The target is a fibronectin type-III domain-containing protein from Saprolegniaceae.

Target sequence: MAVAPPRCVGRTEVSIDMEIDEFSNEVSYVFQYKQPHEKWDDAVAVVAPQPRAILDDLNPTCTYHIRVQATTKATGAVAYSEAVAVDTEVPGCTPSPTCTIL

Starting nanobody, numbered sequentially along the chain: QVKLEESGGGLVQAGGSLRLSCAASERLSSDSAMAWFRQAPGAEREFVAVILLADDNTYYADSVKGRFTISRDNAKVTVYLQMNNLKREDTAVYFCAVDVRFHGYLGPKYYDYWGQGTQVTVSS

Predicted structure:
């Protein structure tokens, strides 16, 4: 079963606000996030009972790789979305091209 | 100031069953979640199961899926953990925990209140 990559809908220096497109109540969703050098086995899990979740307590000026684990409730089948990369904001900057750190 | 009291722990043979209970000292809002964690000797405290108070949706660690069931009794604000097909690896102190305003995180640092724990020992 294909799972769309999640979308970043907001961010701060220490948080990333994520949304799941085509959310279904027949599926259980968990966000997973990690820094680029970490393994997915060590990723932080955040349960998403609603289409939107805030990934908080993050480090500023960091890149996070974020994906969604989807489990079909009826069958237990598990699928993963493609990961997206999102940067937290630089301290003291507003979200703009001049403040983005890659 | 929520106080949590676990009960139901004990010694059980492998393949057996046990039911844990956790009573909260006061009613919790629908924004809360109640969870079970466990800690084996020399290990970090690990997530076992959570129930969301808004809709009774449940989530489980992979190691216990299909064997453990979390449920609750609305009238007493009591959560239960039914543990079936117990294995030696399930031996641990089991803790009840509350996240007053559930944020989706399952790590132990995100939970506000903790019980004192109840020992579960699975003999081979």
């Amino acid at each position: 079963m294909a799972v769309a990559p999640p979308r970043c809908v907001g961010r701060t220096e220490v948080s990333i606000d994520m949304e799941i497109d085509e959310f279904s109540n027949e599926v259980s969703y968990v966000f997973q996030y990690k820094q680029p050098h970490e393994k997915w086995d060590d990723a932080v899990a955040v349960v998403a009972p609603q289409p939107r979740a805030i990934l908080d307590d993050l480090n500023p000026t960091c890149t996070y790789h974020i994906r969604v684990q989807a489990t079909t409730k009826a069958t237990g089948a598990v699928a993963y979305s493609e990961a997206v990369a999102v940067d937290t904001e630089v301290p003291g900057c507003t979200p703009s091209p001049t403040c983005t750190i890659l | 100031q929520v106080k949590l009291e676990e009960s139901g722990g004990g010694l059980v043979q492998a393949g057996g069953s046990l039911r844990l209970s956790c009573a909260a000292s006061e009613r919790l809002s629908s924004d809360s979640a109640m969870a079970w964690f466990r800690q084996a000797p020399g290990a970090e405290r690990e997530f076992v199961a959570v129930i969301l108070l808004a809709d009774d949706n449940t989530y489980y660690a992979d190691s216990v899926k299909g064997r453990f069931t979390i449920s609750r009794d609305n009238a007493k604000v009591t959560v239960y953990l039914q543990m079936n097909n117990l294995k030696r690896e399930d031996t641990a102190v089991y803790f009840c925990a509350v996240d007053v305003r559930f944020h989706g995180y399952l790590g132990p640092k995100y939970y506000d209140y903790w019980g004192q724990g109840t020992q579960v020992t699975v003999s081979s």

All structures and binding outcomes here are computed, and none has been measured.

The first trial changes the binder's tyrosine 110, which grazes the target's Asp56 and Asp57, to arginine. With this substitution, predicted binding stays put, and the starting design remains the running best. Arg110 forms salt bridges with both aspartates, but binder Lys109 loses its bridge to Asp57, so gain and loss may cancel.

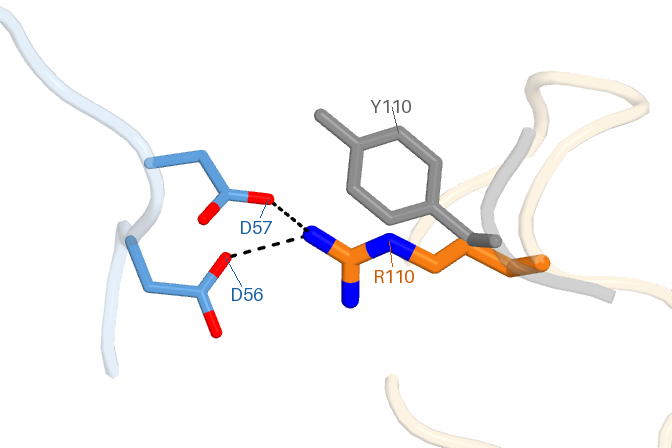
Tyrosine 110 (gray) to arginine (orange), with target Asp56 and Asp57 in blue. These views use one predicted model apiece and draw its polar contacts as dashes; some don't hold up in repeat predictions, and the text doesn't count them.

Next comes glycine 104 to phenylalanine, where the binder's backbone hydrogen-bonds to the backbone of target Val47. The calculations indicate that this disfavors complex formation, and it is dropped. No reliable pose emerges. Backbone pairing brings chains close together, so there is probably little room for a ring.

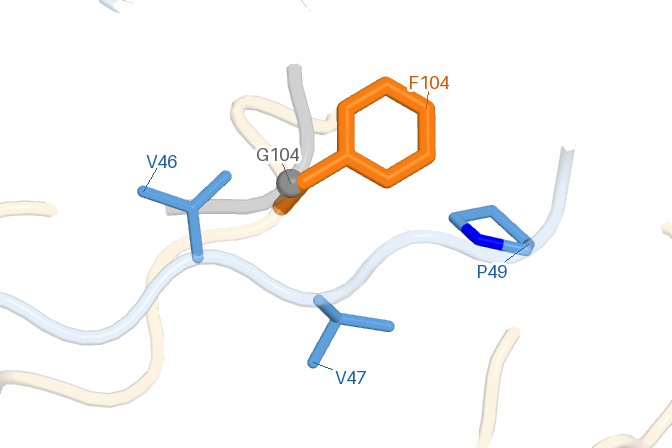
Glycine 104 to phenylalanine, with target Val46, Val47 and Pro49.

The third trial combines phenylalanine 102 to leucine, glycine 104 to isoleucine and tyrosine 105 to phenylalanine. The first two positions contact target Val47, while Tyr105 lies against the target's Tyr33, Val44, Val46 and Leu55 and hydrogen-bonds to Tyr33 and the Asp56 backbone. When these enter the running best, modelled binding declines sharply, and none is kept. The pose is uncertain, though crowding at 104 and the missing tyrosine hydroxyl could both contribute.

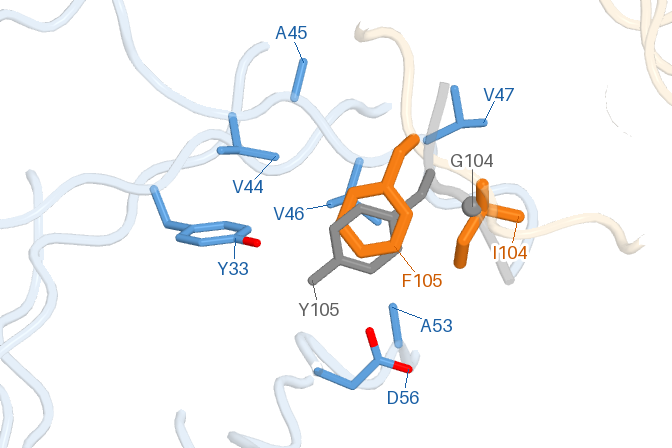
Tyrosine 105 to phenylalanine and glycine 104 to isoleucine, with target Tyr33, Val46, Val47 and Asp56.

Tyrosine 105 to glutamine now replaces that same well-packed ring on its own. Afterward, predicted affinity is higher, making this the running best. Gln105 rests on target Val46 and hydrogen-bonds to target Asp56, which also gains a bond from binder Tyr110. A slimmer polar side chain may suit this acidic loop better, despite packing less.

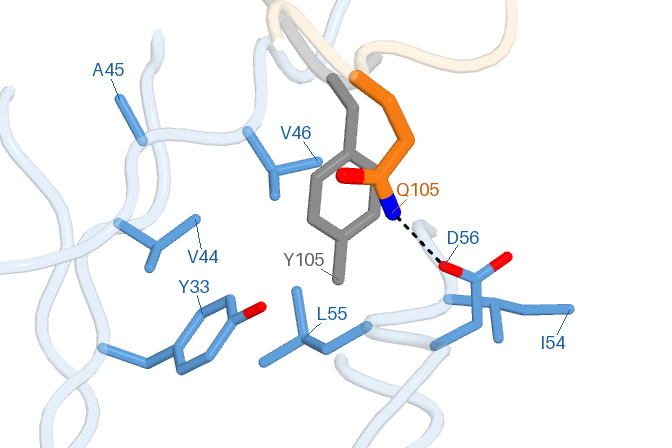
Tyrosine 105 to glutamine, with target Tyr33, Val46 and Asp56.

Tyrosine 59 to tryptophan, histidine 103 to serine and leucine 106 to tryptophan follow together. Tyr59 covers target Val30 and Val47, His103 skims Val46 and Val47, and Leu106 leans on Val47. If you make these substitutions, expected binding goes down steeply, so they are discarded. The binder cannot be placed confidently; the tryptophans may be too bulky for these strands.

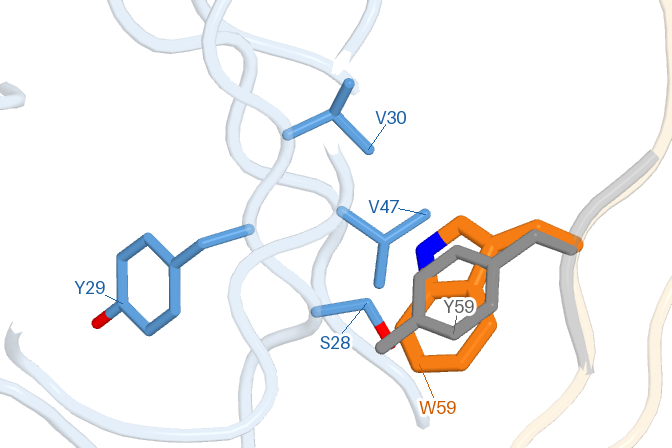
Tyrosine 59 to tryptophan, overlaid on the earlier pose, with target Val30 and Val47.

The sixth trial pairs leucine 52 to valine with lysine 109 to threonine. Leu52 touches target Pro49, and Lys109 bridges to target Asp57. The pair is calculated to disfavor complex formation and is set aside. Neither new residue holds a contact, probably because both are shorter, although binder Phe102 now reaches Pro49.

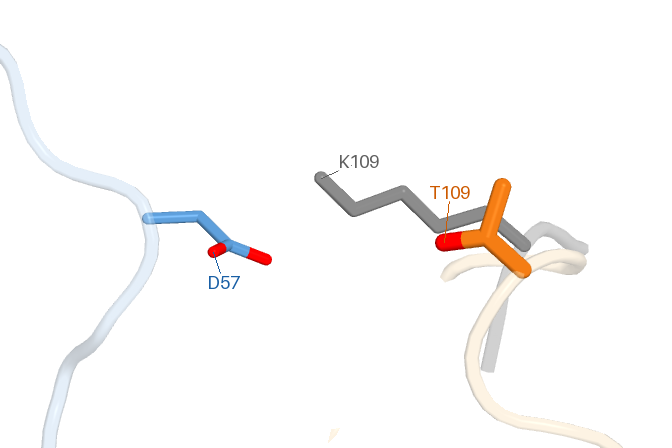
Lysine 109 to threonine, with target Asp57.

Asparagine 57 to aspartate comes with histidine 103 to glutamine. Asn57 only brushes target Lys73, as His103 does target Val46 and Val47. When both are introduced, predicted binding improves, and both carry forward. The binder's new Asp57 forms a salt bridge with Lys73, its Gln103 still just grazes Val47, and its Tyr59 gains packing against target Ser28. Charge pairing is a plausible reason, but neither substitution is tested alone.

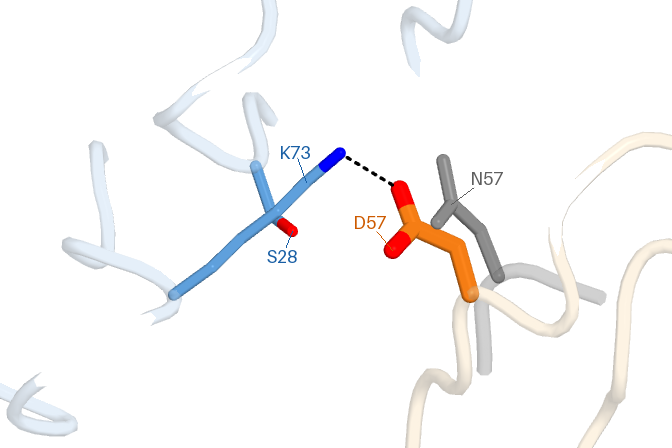
Asparagine 57 to aspartate, with target Ser28 and Lys73.

The eighth trial takes tyrosine 59 to leucine, leucine 106 to tyrosine and lysine 109 to histidine. On the target, the tyrosine meets Ser28, Val30 and Val47, the leucine Ala45 and Val47, and the lysine Asp57. Computed affinity afterward is far lower, so the running best stands. With no dependable pose, disturbed packing and a lost salt bridge are only guesses.

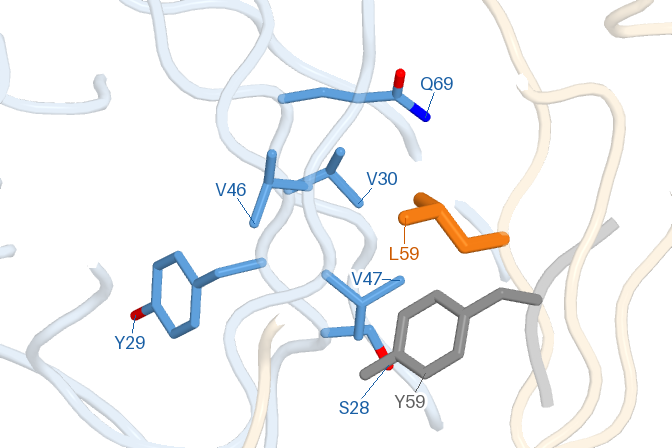
Tyrosine 59 to leucine, with target Ser28, Val30 and Val47.

Glycine 104 to threonine and leucine 106 to alanine alter both the backbone partner of target Val47 and a side chain covering it. Make both, and predicted binding goes far down; neither is retained. No clear pose results. Threonine may crowd the strand while alanine leaves a gap.

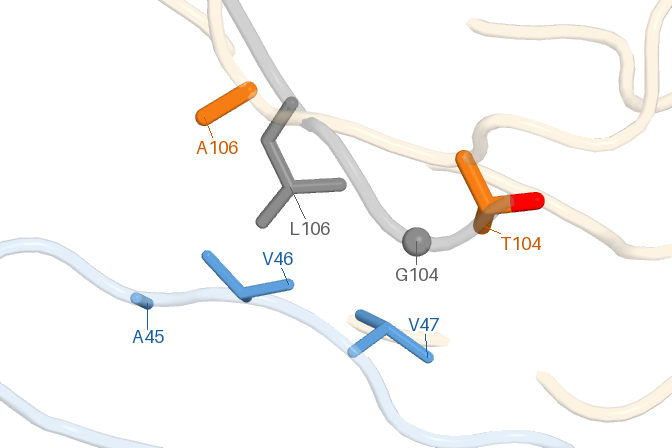
Glycine 104 to threonine and leucine 106 to alanine, overlaid on the earlier pose, with target Ala45, Val46 and Val47.

Next are leucine 52 to arginine, at target Pro49, and leucine 106 to methionine, at target Ala45 and Val47. The calculations strongly disfavor this complex, and the pair is dropped. Its contacts are unresolved, but a charge may sit poorly against proline, and methionine may not reproduce leucine's branched fit.

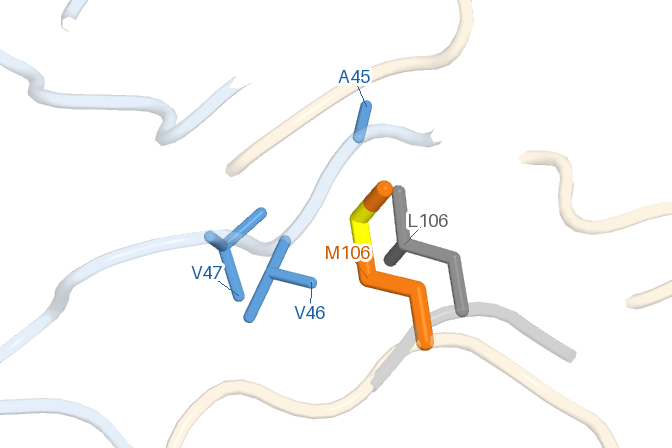
Leucine 106 to methionine, with target Ala45, Val46 and Val47.

The eleventh trial changes arginine 101 to aspartate and glycine 107 to lysine, two positions without lasting target contacts. When they enter the running best, modelled binding improves, and both stay. Lys107 bridges to target Asp57, Asp101 makes no steady contact, and binder Leu52 leaves target Pro49. Added positive charge beside the acidic loop probably helps, though an indirect effect of Asp101 remains possible.

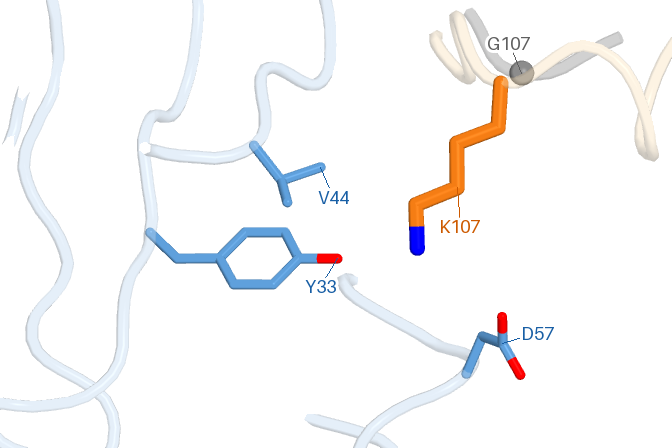
Glycine 107 to lysine, with target Tyr33, Val44 and Asp57.

Alanine 54 to serine and valine 100 to arginine also involve residues with no stable hold on the target. After these substitutions, predicted affinity is about the same, and they are not adopted. Neither new side chain engages the target, which likely explains this, although binder Tyr110 loses its packing against target Asp56.

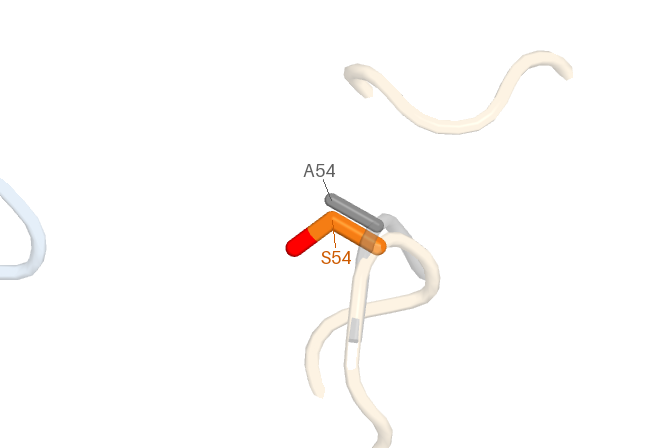
Alanine 54 to serine, with no target residue close enough to draw.

Glycine 104 to tyrosine and lysine 109 to arginine revisit the backbone bond to target Val47 and the bridge to target Asp57. If you make both, expected binding drops greatly, and they are rejected. No trustworthy pose appears. Arginine preserves the charge, so suspicion falls on the ring at 104, given the earlier result with phenylalanine.

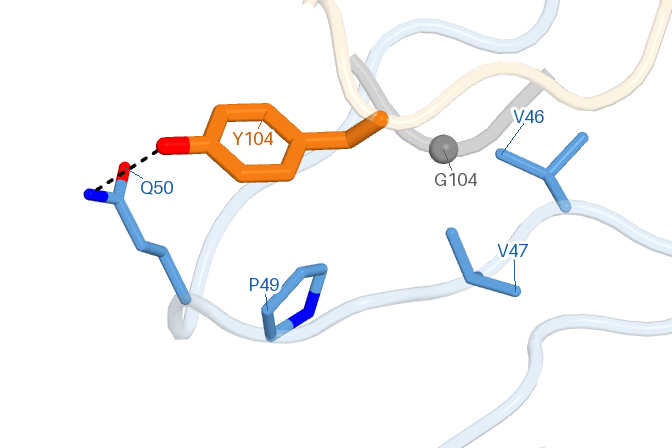
Glycine 104 to tyrosine, with target Val46, Val47, Pro49 and Gln50.

The fourteenth trial combines tyrosine 59 to alanine, leucine 106 to aspartate and tyrosine 110 to leucine. The first two pack around target Val47, while Tyr110 lies against target Asp56 and hydrogen-bonds to it. The set is calculated to disfavor complex formation heavily and is discarded. The pose is undetermined, but removing packing and placing a charge on a nonpolar surface would both be costly.

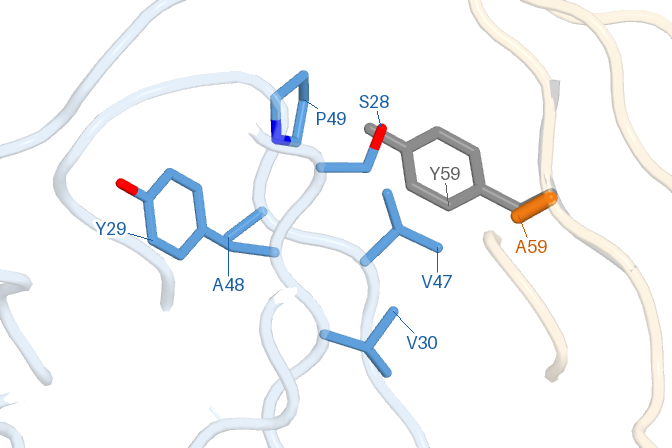
Tyrosine 59 to alanine, overlaid on the earlier pose, with target Ser28, Val30 and Val47.

Aspartate 55 to arginine reverses a charge that has no regular target partner. When it is introduced, predicted binding holds steady, leaving the running best unchanged. Arg55 finds no partner either, which may be why, though binder Leu52 returns to target Pro49.

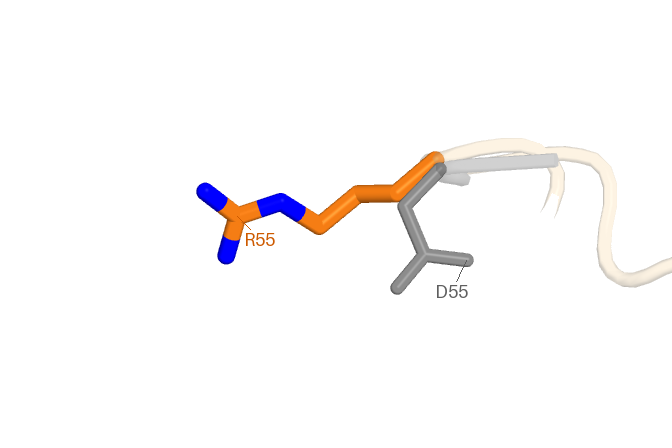
Aspartate 55 to arginine, with no target residue near enough to show.

Alanine 54 to serine is then tried alone, again at a position without steady contacts. Computed affinity afterward is essentially the same, so alanine stays. Ser54 remains unengaged, and binder Leu52 regains target Pro49, suggesting that this contact alone adds little.

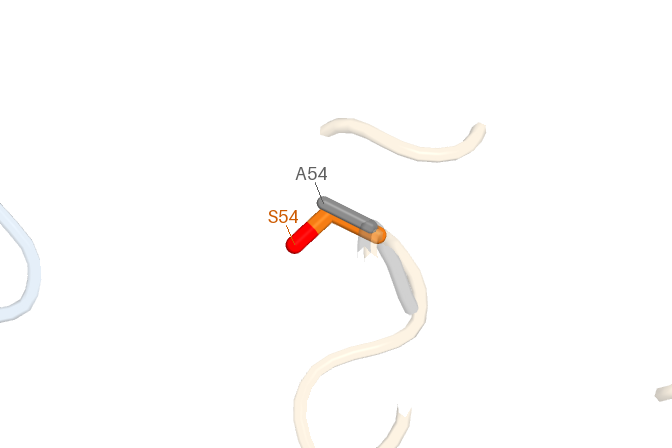
Alanine 54 to serine, with no target residue in range.

The next trial takes tyrosine 59 to histidine and glycine 104 to serine, affecting the packing against target Ser28, Val30 and Val47 and the backbone bond to Val47. Make both, and modelled binding falls sharply; neither is kept. The placement is unreliable, but histidine may cover the valines poorly, and even serine may be too large at 104.

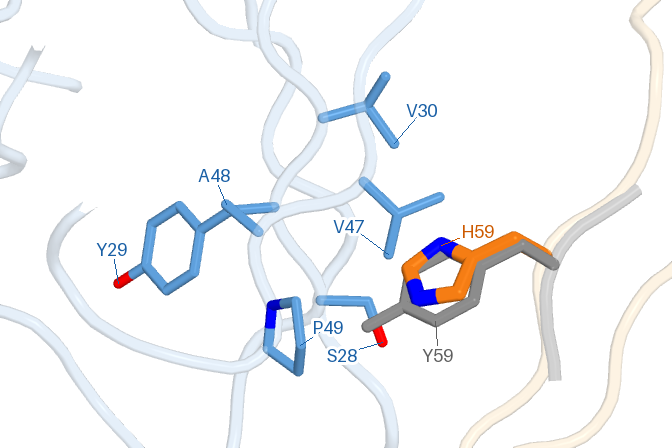
Tyrosine 59 to histidine, with target Ser28, Val30 and Val47.

Aspartate 55 to arginine and valine 100 to arginine return alongside glutamine 105 to glycine. Of the old residues, only Gln105 has steady contacts, hydrogen-bonding to the target's Asp56 and Ile54 backbone. The calculations indicate that the combination favors complex formation, and it becomes the running best.

Arg55 now packs against target Phe23 and hydrogen-bonds to the target's Asn25 and the backbones of Ser24 and Val27. Its own backbone bonds to target Lys73, despite their like charges. Arg100 stays free, and Gly105 grazes target Val46. Binder Leu52 gains packing against target Val47 and Pro49, and binder Asp57 against target Ser28. Since Arg55 alone is neutral, trimming 105 may let the binder settle so that the arginine reaches its partners, but the credit belongs to the combination.

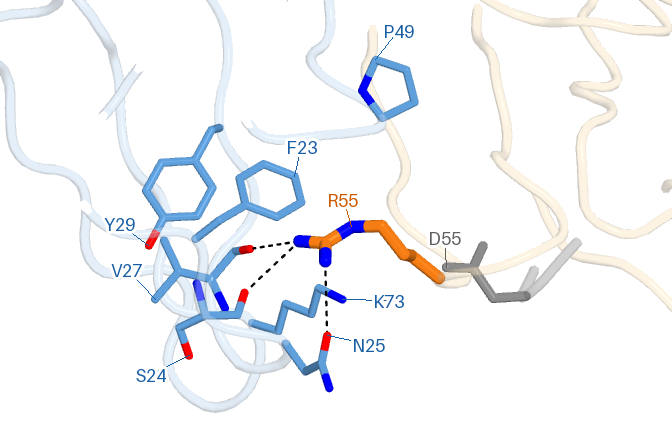
Aspartate 55 to arginine, with target Phe23, Ser24, Asn25, Val27 and Lys73.

Arginine 55 to glycine, glycine 105 to asparagine and leucine 106 to phenylalanine act on that network, the light touch on target Val46, and the packing against target Ala45 and Val47. When they are introduced, predicted binding declines steeply, and they are dropped. No convincing pose remains; losing the arginine's contacts and adding bulk near the strand could both matter.

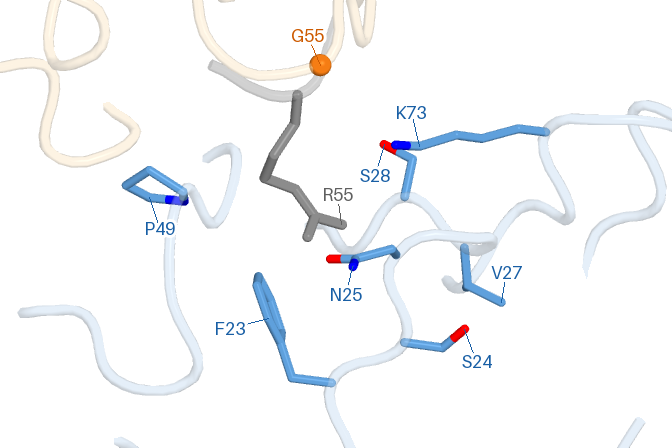
Arginine 55 to glycine, overlaid on the earlier pose, with target Phe23, Asn25 and Lys73.

The overall best comes from the eighteenth trial, with a confidently modelled interface and far better predicted binding than the start. It carries Arg55, Asp57, Arg100, Asp101, Gln103, Gly105 and Lys107.

Final sequence: QVKLEESGGGLVQAGGSLRLSCAASERLSSDSAMAWFRQAPGAEREFVAVILLARDDTYYADSVKGRFTISRDNAKVTVYLQMNNLKREDTAVYFCAVDRDFQGGLKPKYYDYWGQGTQVTVSS

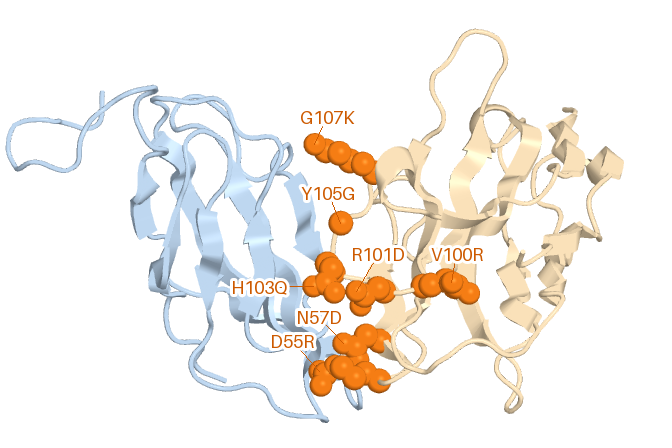
The final complex, with the target pale blue, the binder pale orange and side chains that differ from the start as orange spheres.

The predictions favor a binder centered on target Val47, with Gly104 pairing backbone to backbone and the binder's Leu52, Tyr59, Phe102 and Leu106 supplying nonpolar packing around it. At the edges they favor polar partners: binder Lys107 and Lys109 for target Asp57, binder Tyr110 for target Asp56, and binder Asp57 for target Lys73. Binder Arg55 suits the target's Phe23 loop when accompanied by Gly105 and Arg100, and position 105 appears to prefer something smaller than a ring.

They argue against adding a side chain at binder position 104, shortening 52 and 109 together, or replacing Tyr59 or Leu106, although those last two are only ever changed alongside other residues.